# Fitting a nanobody to a DUF1508 protein

The surface this nanobody covers is a patch of strands and neighboring loops on a DUF1508 domain-containing protein from an unclassified Chryseobacterium. It mixes hydrophobic side chains with polar and charged ones.

Target sequence: MNNNYNIVITETPSGYYNFILKNDKSSLLFSENYTSRSGCNNGAESLKINAKKISNYTSLKNQTKYFFIVKAANGQILAQSKKYESESKLRNEIEKIILIFENNISIINE

Starting nanobody: QVQLVESGGGLVQAGGSLRLSCAASGSDSSFPYMGWYRQAPGKQRELVAAINIFDKIEYADSVKGRFTLSRDNAKNTVYLQMNSLKPEDTAVYYCNVQDNGYYWGQGTQVTVSS

The structures and binding effects here all come from prediction, not measurement. Each design mutates the template, meaning the best nanobody so far, and is compared with it. Numbering runs sequentially along each chain, without an antibody scheme.

## 1. N100V

The nanobody's Asn100, in CDR3, hydrogen-bonds to target Lys22, Asn23, Asp24 and Ser27 and rests against Lys25 and Ser26. Which is predicted to bind more tightly, N100V or the template?

Result: Neither. They look about equivalent, and the template stays.

Valine keeps the packing and the backbone bond to Lys22 but loses the other hydrogen bonds, which apparently contribute little overall.

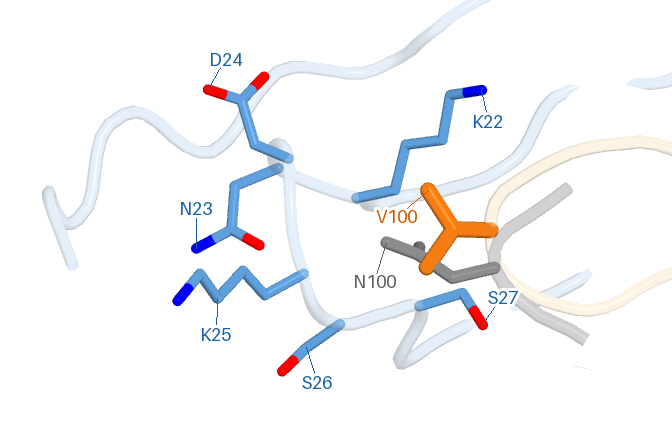
N100V beside target Lys22 through Ser27, with the old side chain gray, the new one orange and target residues blue. The close-ups each come from a single predicted structure, whose polar contacts are dashed; only those that persist from model to model count as bonds in the text.

## 2. P32F and N100T

The nanobody's Pro32, in CDR1, lies against target Phe30, while its Asn100 meets the Lys22 to Ser27 stretch. Do P32F and N100T weaken or strengthen the predicted grip?

Result: They weaken it greatly.

No reliable bound arrangement emerges. Since position 100 tolerates valine, which is shaped like threonine, suspicion leans toward P32F, but the pair cannot be separated.

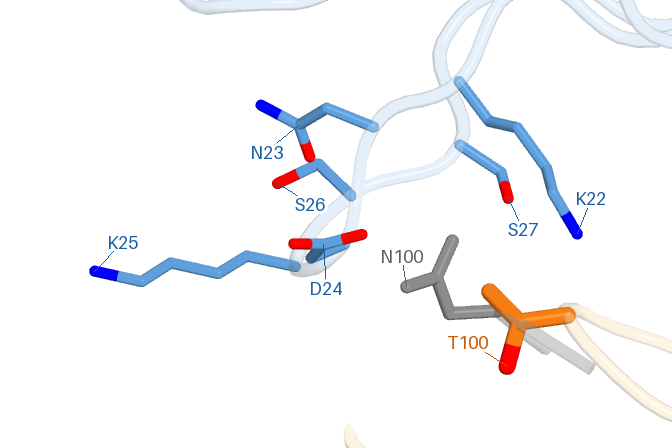
N100T with target Lys22 through Ser27.

## 3. S30Y and P32M

In CDR1, Ser30 grazes target Lys83 and Pro32 meets target Phe30. What is the predicted effect of S30Y with P32M?

Result: Negative, and strongly so.

The nanobody's placement becomes uncertain. Added bulk or the loss of proline's rigidity could disturb the loop.

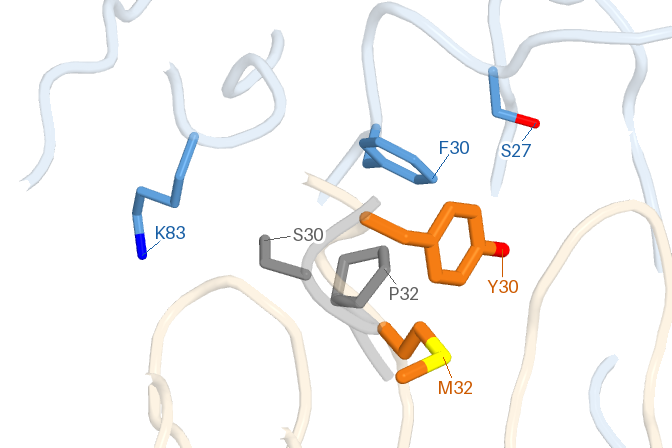
S30Y and P32M near target Ser27, Phe30 and Lys83.

## 4. Y102D

Tyr102 in CDR3 only brushes target Thr12 and Asn18. Between Y102D and the template, which should bind more tightly?

Result: The template, by a wide predicted margin.

The model finds no convincing complex. Even a lightly engaged ring may cover surface that a small, charged aspartate cannot.

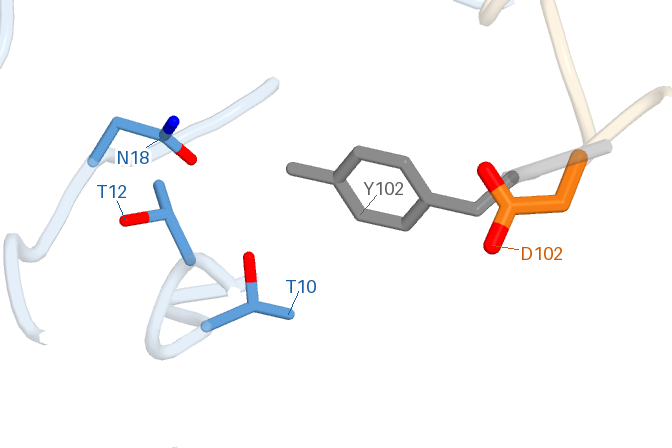
Y102D near target Thr10, Thr12 and Asn18.

## 5. Y102F

Y102F removes just the hydroxyl from the nanobody tyrosine that skims target Thr12 and Asn18. Does the predicted grip loosen or tighten?

Result: It tightens, and this design becomes the template.

Phe102 settles against target Thr12 and Pro13. The nanobody's Gln98 gains hydrogen bonds to target Thr10 and Asn18 and packing on Ile20, while its Asn100 loses packing on Ser26. Without a hydroxyl to accommodate, the ring probably sits closer.

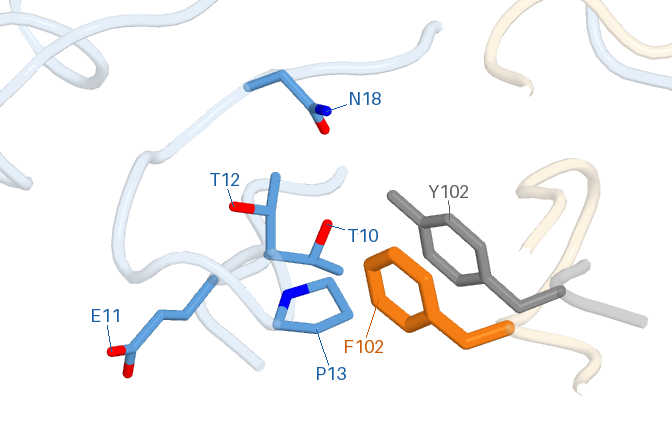
Y102F beside target Thr10, Thr12, Pro13 and Asn18.

## 6. F102T

The nanobody's Phe102 now rests on target Thr12 and Pro13. What does F102T do to predicted binding?

Result: The effect is sharply negative.

There is no dependable binding geometry. Threonine, like aspartate, is presumably too small and polar to replace the ring.

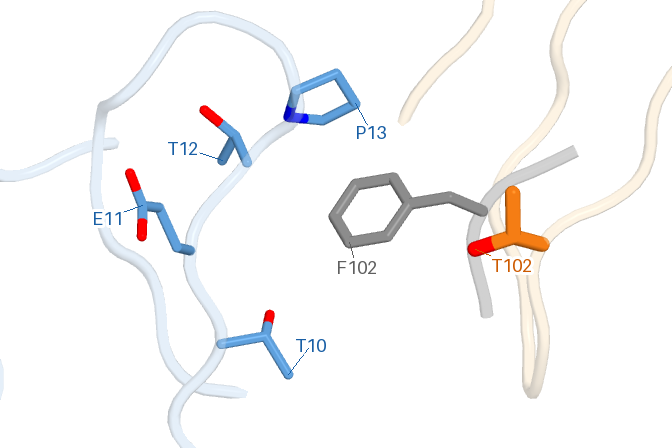
F102T with target Thr10 through Pro13.

## 7. F54Y and F102Q

Phe54 in CDR2 nestles among target Ser31, Glu32, Ile77, Ala79 and Gln80, and Phe102 in CDR3 covers target Thr12 and Pro13. Does the template or the F54Y/F102Q design bind more tightly in the model?

Result: The template is predicted to be far ahead.

The variant cannot be placed with confidence. Both mutations add polarity where a nonpolar ring packs, so either could be responsible.

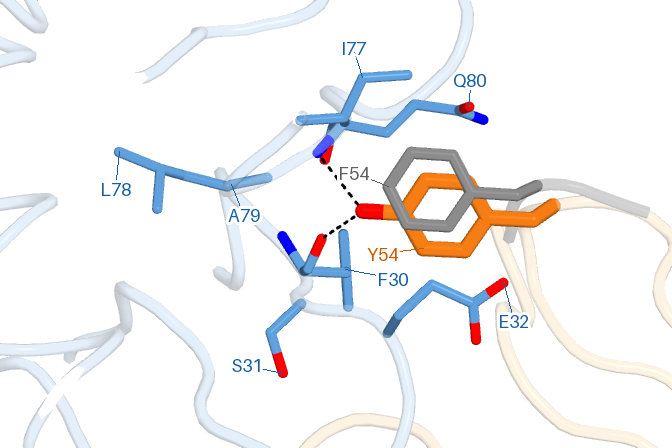
F54Y among target Phe30 through Glu32 and Ile77 through Gln80.

## 8. Q98N and N100R

In CDR3, Gln98 hydrogen-bonds to target Thr10 and Asn18 and touches Ile20, while Asn100 bonds to target Lys22 and Ser27. Would Q98N with N100R strengthen or weaken the hold?

Result: It is predicted to weaken it severely.

The complex is left unresolved. Asparagine may be too short to reach glutamine's partners, or arginine may be unwelcome near target Lys22 and Lys25.

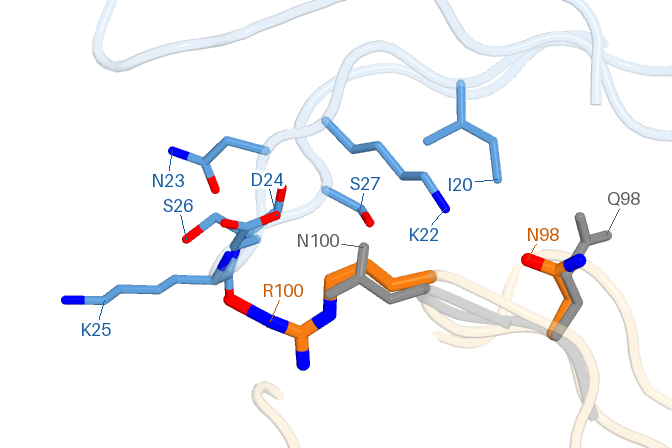
Q98N and N100R near target Ile20 and Lys22 through Ser27.

## 9. P32F and F102Y

The nanobody's Pro32 contacts target Phe30, and its Phe102 contacts Thr12 and Pro13. What is the computed effect of P32F with F102Y?

Result: Heavily negative.

Phe32 reaches target Ile20 as well as Phe30, but Tyr102 merely grazes Glu11 and Pro13. The nanobody's Leu47, Ile53 and Phe54 lose packing on target Ser14, Gln80 and Ala79, respectively. Restoring the hydroxyl undoes an earlier gain, and the bulkier residue 32 may also shift the nanobody.

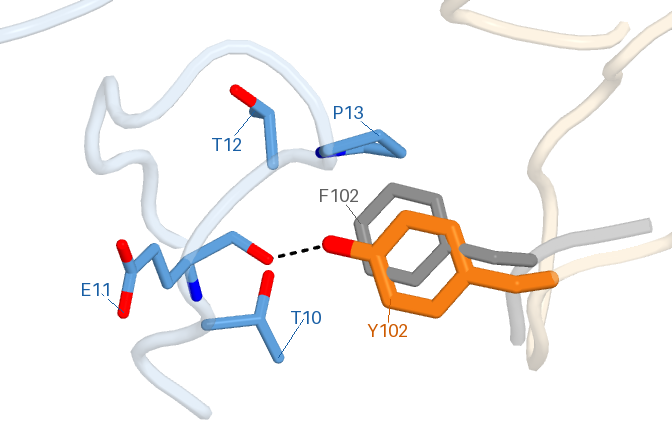
F102Y beside target Thr10 through Pro13.

## 10. F54S and D99Q

The nanobody's Phe54 occupies the patch around target Ile77 and Ala79, while Asp99 in CDR3 lightly touches target Ile20 and Ser27. Which is expected to hold tighter, F54S/D99Q or the template?

Result: The template, with a large predicted lead.

No trustworthy complex appears. Serine would leave much of the ring's space empty, though losing aspartate's charge could matter too.

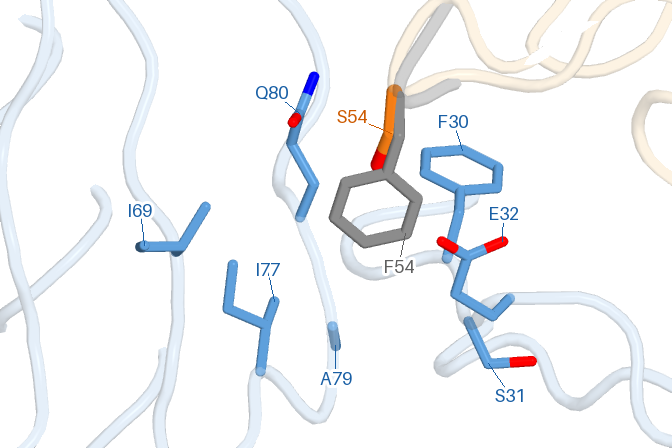
F54S laid onto the template's pose, near target Phe30, Glu32, Ile77, Ala79 and Gln80.

## 11. E58D and N96D

Glu58 in CDR2 packs against and hydrogen-bonds to target Tyr16, and Asn96 in CDR3 just reaches target Pro13. Do E58D and N96D help or hurt the modelled grip?

Result: They hurt it badly.

The binding mode is uncertain. One mutation shortens an acidic side chain and the other adds a charge beside a nonpolar ring. Either might be costly.

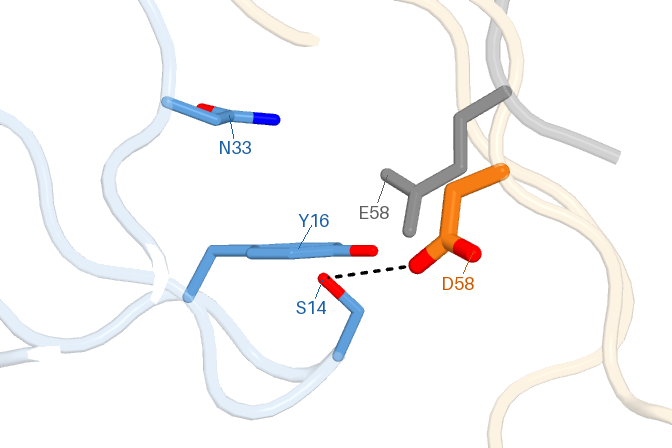
E58D near target Ser14, Tyr16 and Asn33.

## 12. K56R and N100V

Lys56 in CDR2 forms a salt bridge with target Glu32, and Asn100 in CDR3 bonds to target Lys22 and Ser27. How does K56R with N100V affect predicted binding?

Result: Positively. Both mutations join Y102F in the template.

Arg56 keeps the salt bridge and also packs against Glu32. Val100 retains the backbone bond to Lys22 and rests on Ser26. Elsewhere, the nanobody's Asp99 gains a hydrogen bond to target Ser27 and its Phe102 reaches Thr10, while Gln98 loses its bond to Thr10.

Arginine's broad charged group may suit the glutamate better. However, N100V was neutral on a different template and K56R is not tested alone, so the credit stays with the pair.

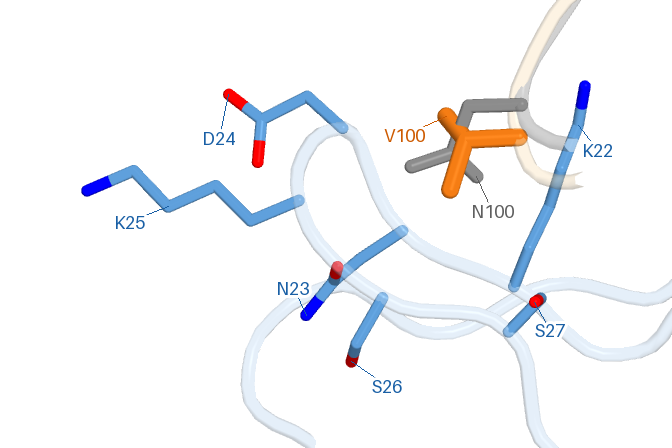
N100V alongside target Lys22 through Ser27.

## 13. F54Y

F54Y by itself adds a hydroxyl to the nanobody ring lying against target Ser31, Glu32, Ile77, Ala79 and Gln80. Which should bind more tightly, variant or template?

Result: The prediction strongly favors the template.

Tyr54 hydrogen-bonds to the backbone of target Phe30 and Gln80 but loses Ala79. The nanobody's Tyr33 also leaves target Asn18, Ile20 and Phe30 for Thr12 and Pro13. The new bonds seem to come at the expense of packing across the interface.

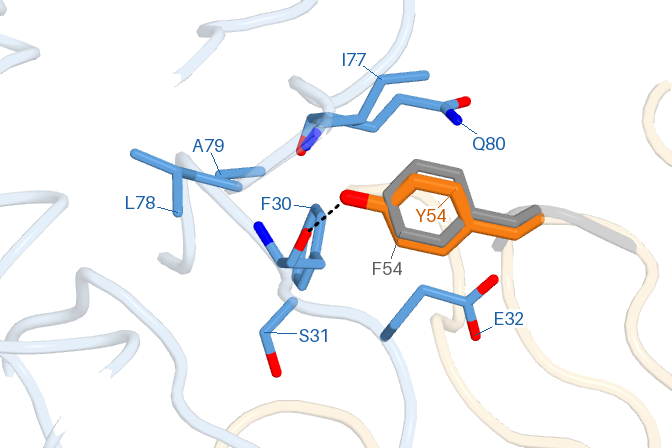
F54Y with target Phe30 through Glu32 and Ile77 through Gln80.

## 14. F54Y and D99S

The template's Phe54 sits against target Ile77 and its neighbors. Its Asp99 now hydrogen-bonds to target Ser27 and forms a salt bridge with Lys82. Does F54Y with D99S firm up or loosen the predicted hold?

Result: It loosens it greatly.

No credible placement is found. Serine cannot keep the salt bridge, but F54Y is already damaging alone, so the cost of D99S is unknown.

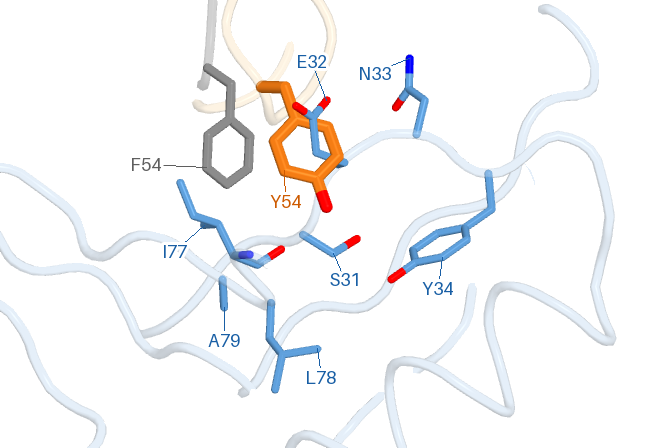
F54Y laid onto the template's pose, near target Ser31 through Tyr34 and Ile77 through Ala79.

## 15. P32I

The nanobody's Pro32 still rests on target Phe30. What is the predicted effect of P32I?

Result: Negative, by a large margin.

Ile32 keeps that contact, and the nanobody's Ile53 gains a backbone hydrogen bond to target Gln80. But neighboring Tyr33 loses its packing on target Asn18, Ile20 and Phe30. Proline may hold CDR1 in the shape that positions Tyr33, which would also fit the poor showing of designs with phenylalanine or methionine here.

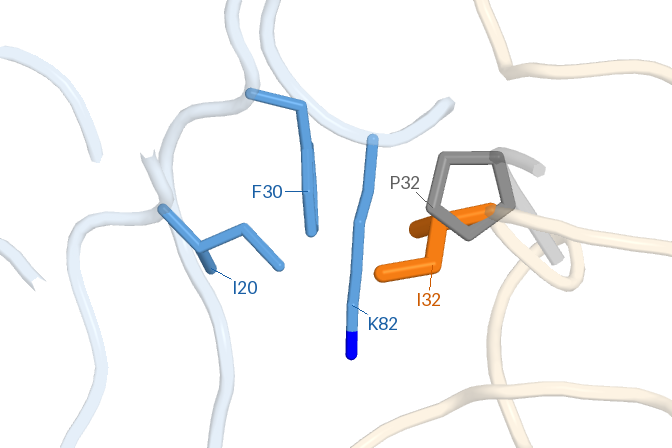
P32I near target Ile20, Phe30 and Lys82.

## 16. E58N

In this template, Glu58 in CDR2 packs on target Tyr16 and hydrogen-bonds to Ser14 and Asn33. Compare E58N with the template: which is predicted to bind more tightly?

Result: The E58N design, which becomes the template.

Asn58 keeps the Tyr16 packing and loses both hydrogen bonds, so contacts alone do not explain the gain. A neutral amide may be cheaper to shield from water than an acid. That would fit the design containing E58D, although its second mutation clouds the comparison.

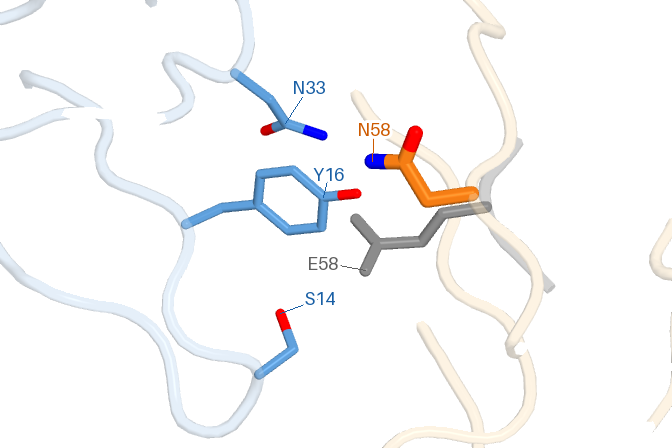
E58N beside target Ser14, Tyr16 and Asn33.

## What this target wants

The best design carries K56R, E58N, N100V and Y102F. It has a confidently modelled interface and is predicted to bind far better than the starting nanobody.

Final sequence: QVQLVESGGGLVQAGGSLRLSCAASGSDSSFPYMGWYRQAPGKQRELVAAINIFDRINYADSVKGRFTLSRDNAKNTVYLQMNSLKPEDTAVYYCNVQDVGFYWGQGTQVTVSS

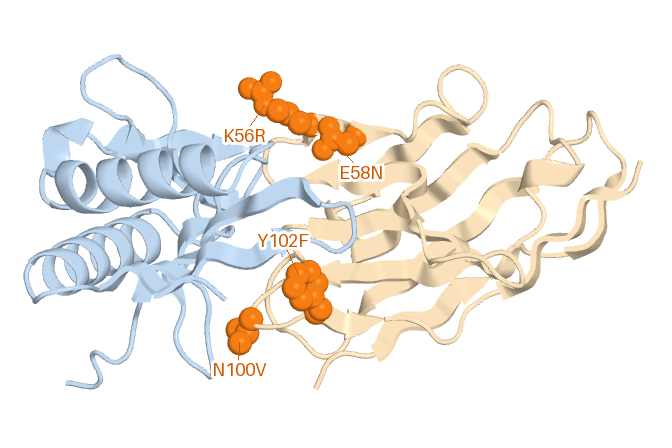
The final complex, with the target pale blue, the nanobody pale orange and the side chains that differ from the start as orange spheres.

The predictions favor phenylalanine at two nanobody positions: 54, against target Ile77, Ala79 and their neighbors, and 102, over target Thr10, Thr12 and Pro13. They also favor Pro32 on target Phe30, with the nanobody's Tyr33 packed against Asn18, Ile20 and Phe30. Framework residues Tyr37, Leu47 and Trp104, never mutated here, cover the target's Pro13 and Ser14.

Among the polar contacts, the favored design pairs Arg56 with target Glu32, Asp99 with target Lys82 and Ser27, and Gln98 with target Asn18, though none of these is tested alone. Neutral asparagine is preferred to glutamate at nanobody position 58, beside target Tyr16. Position 100 bonds to target Lys22 through its backbone and accepts valine.

The predictions argue against adding a hydroxyl to either phenylalanine, putting a small polar residue at 102, or replacing Pro32. On this surface they favor preserving close packing over collecting extra hydrogen bonds.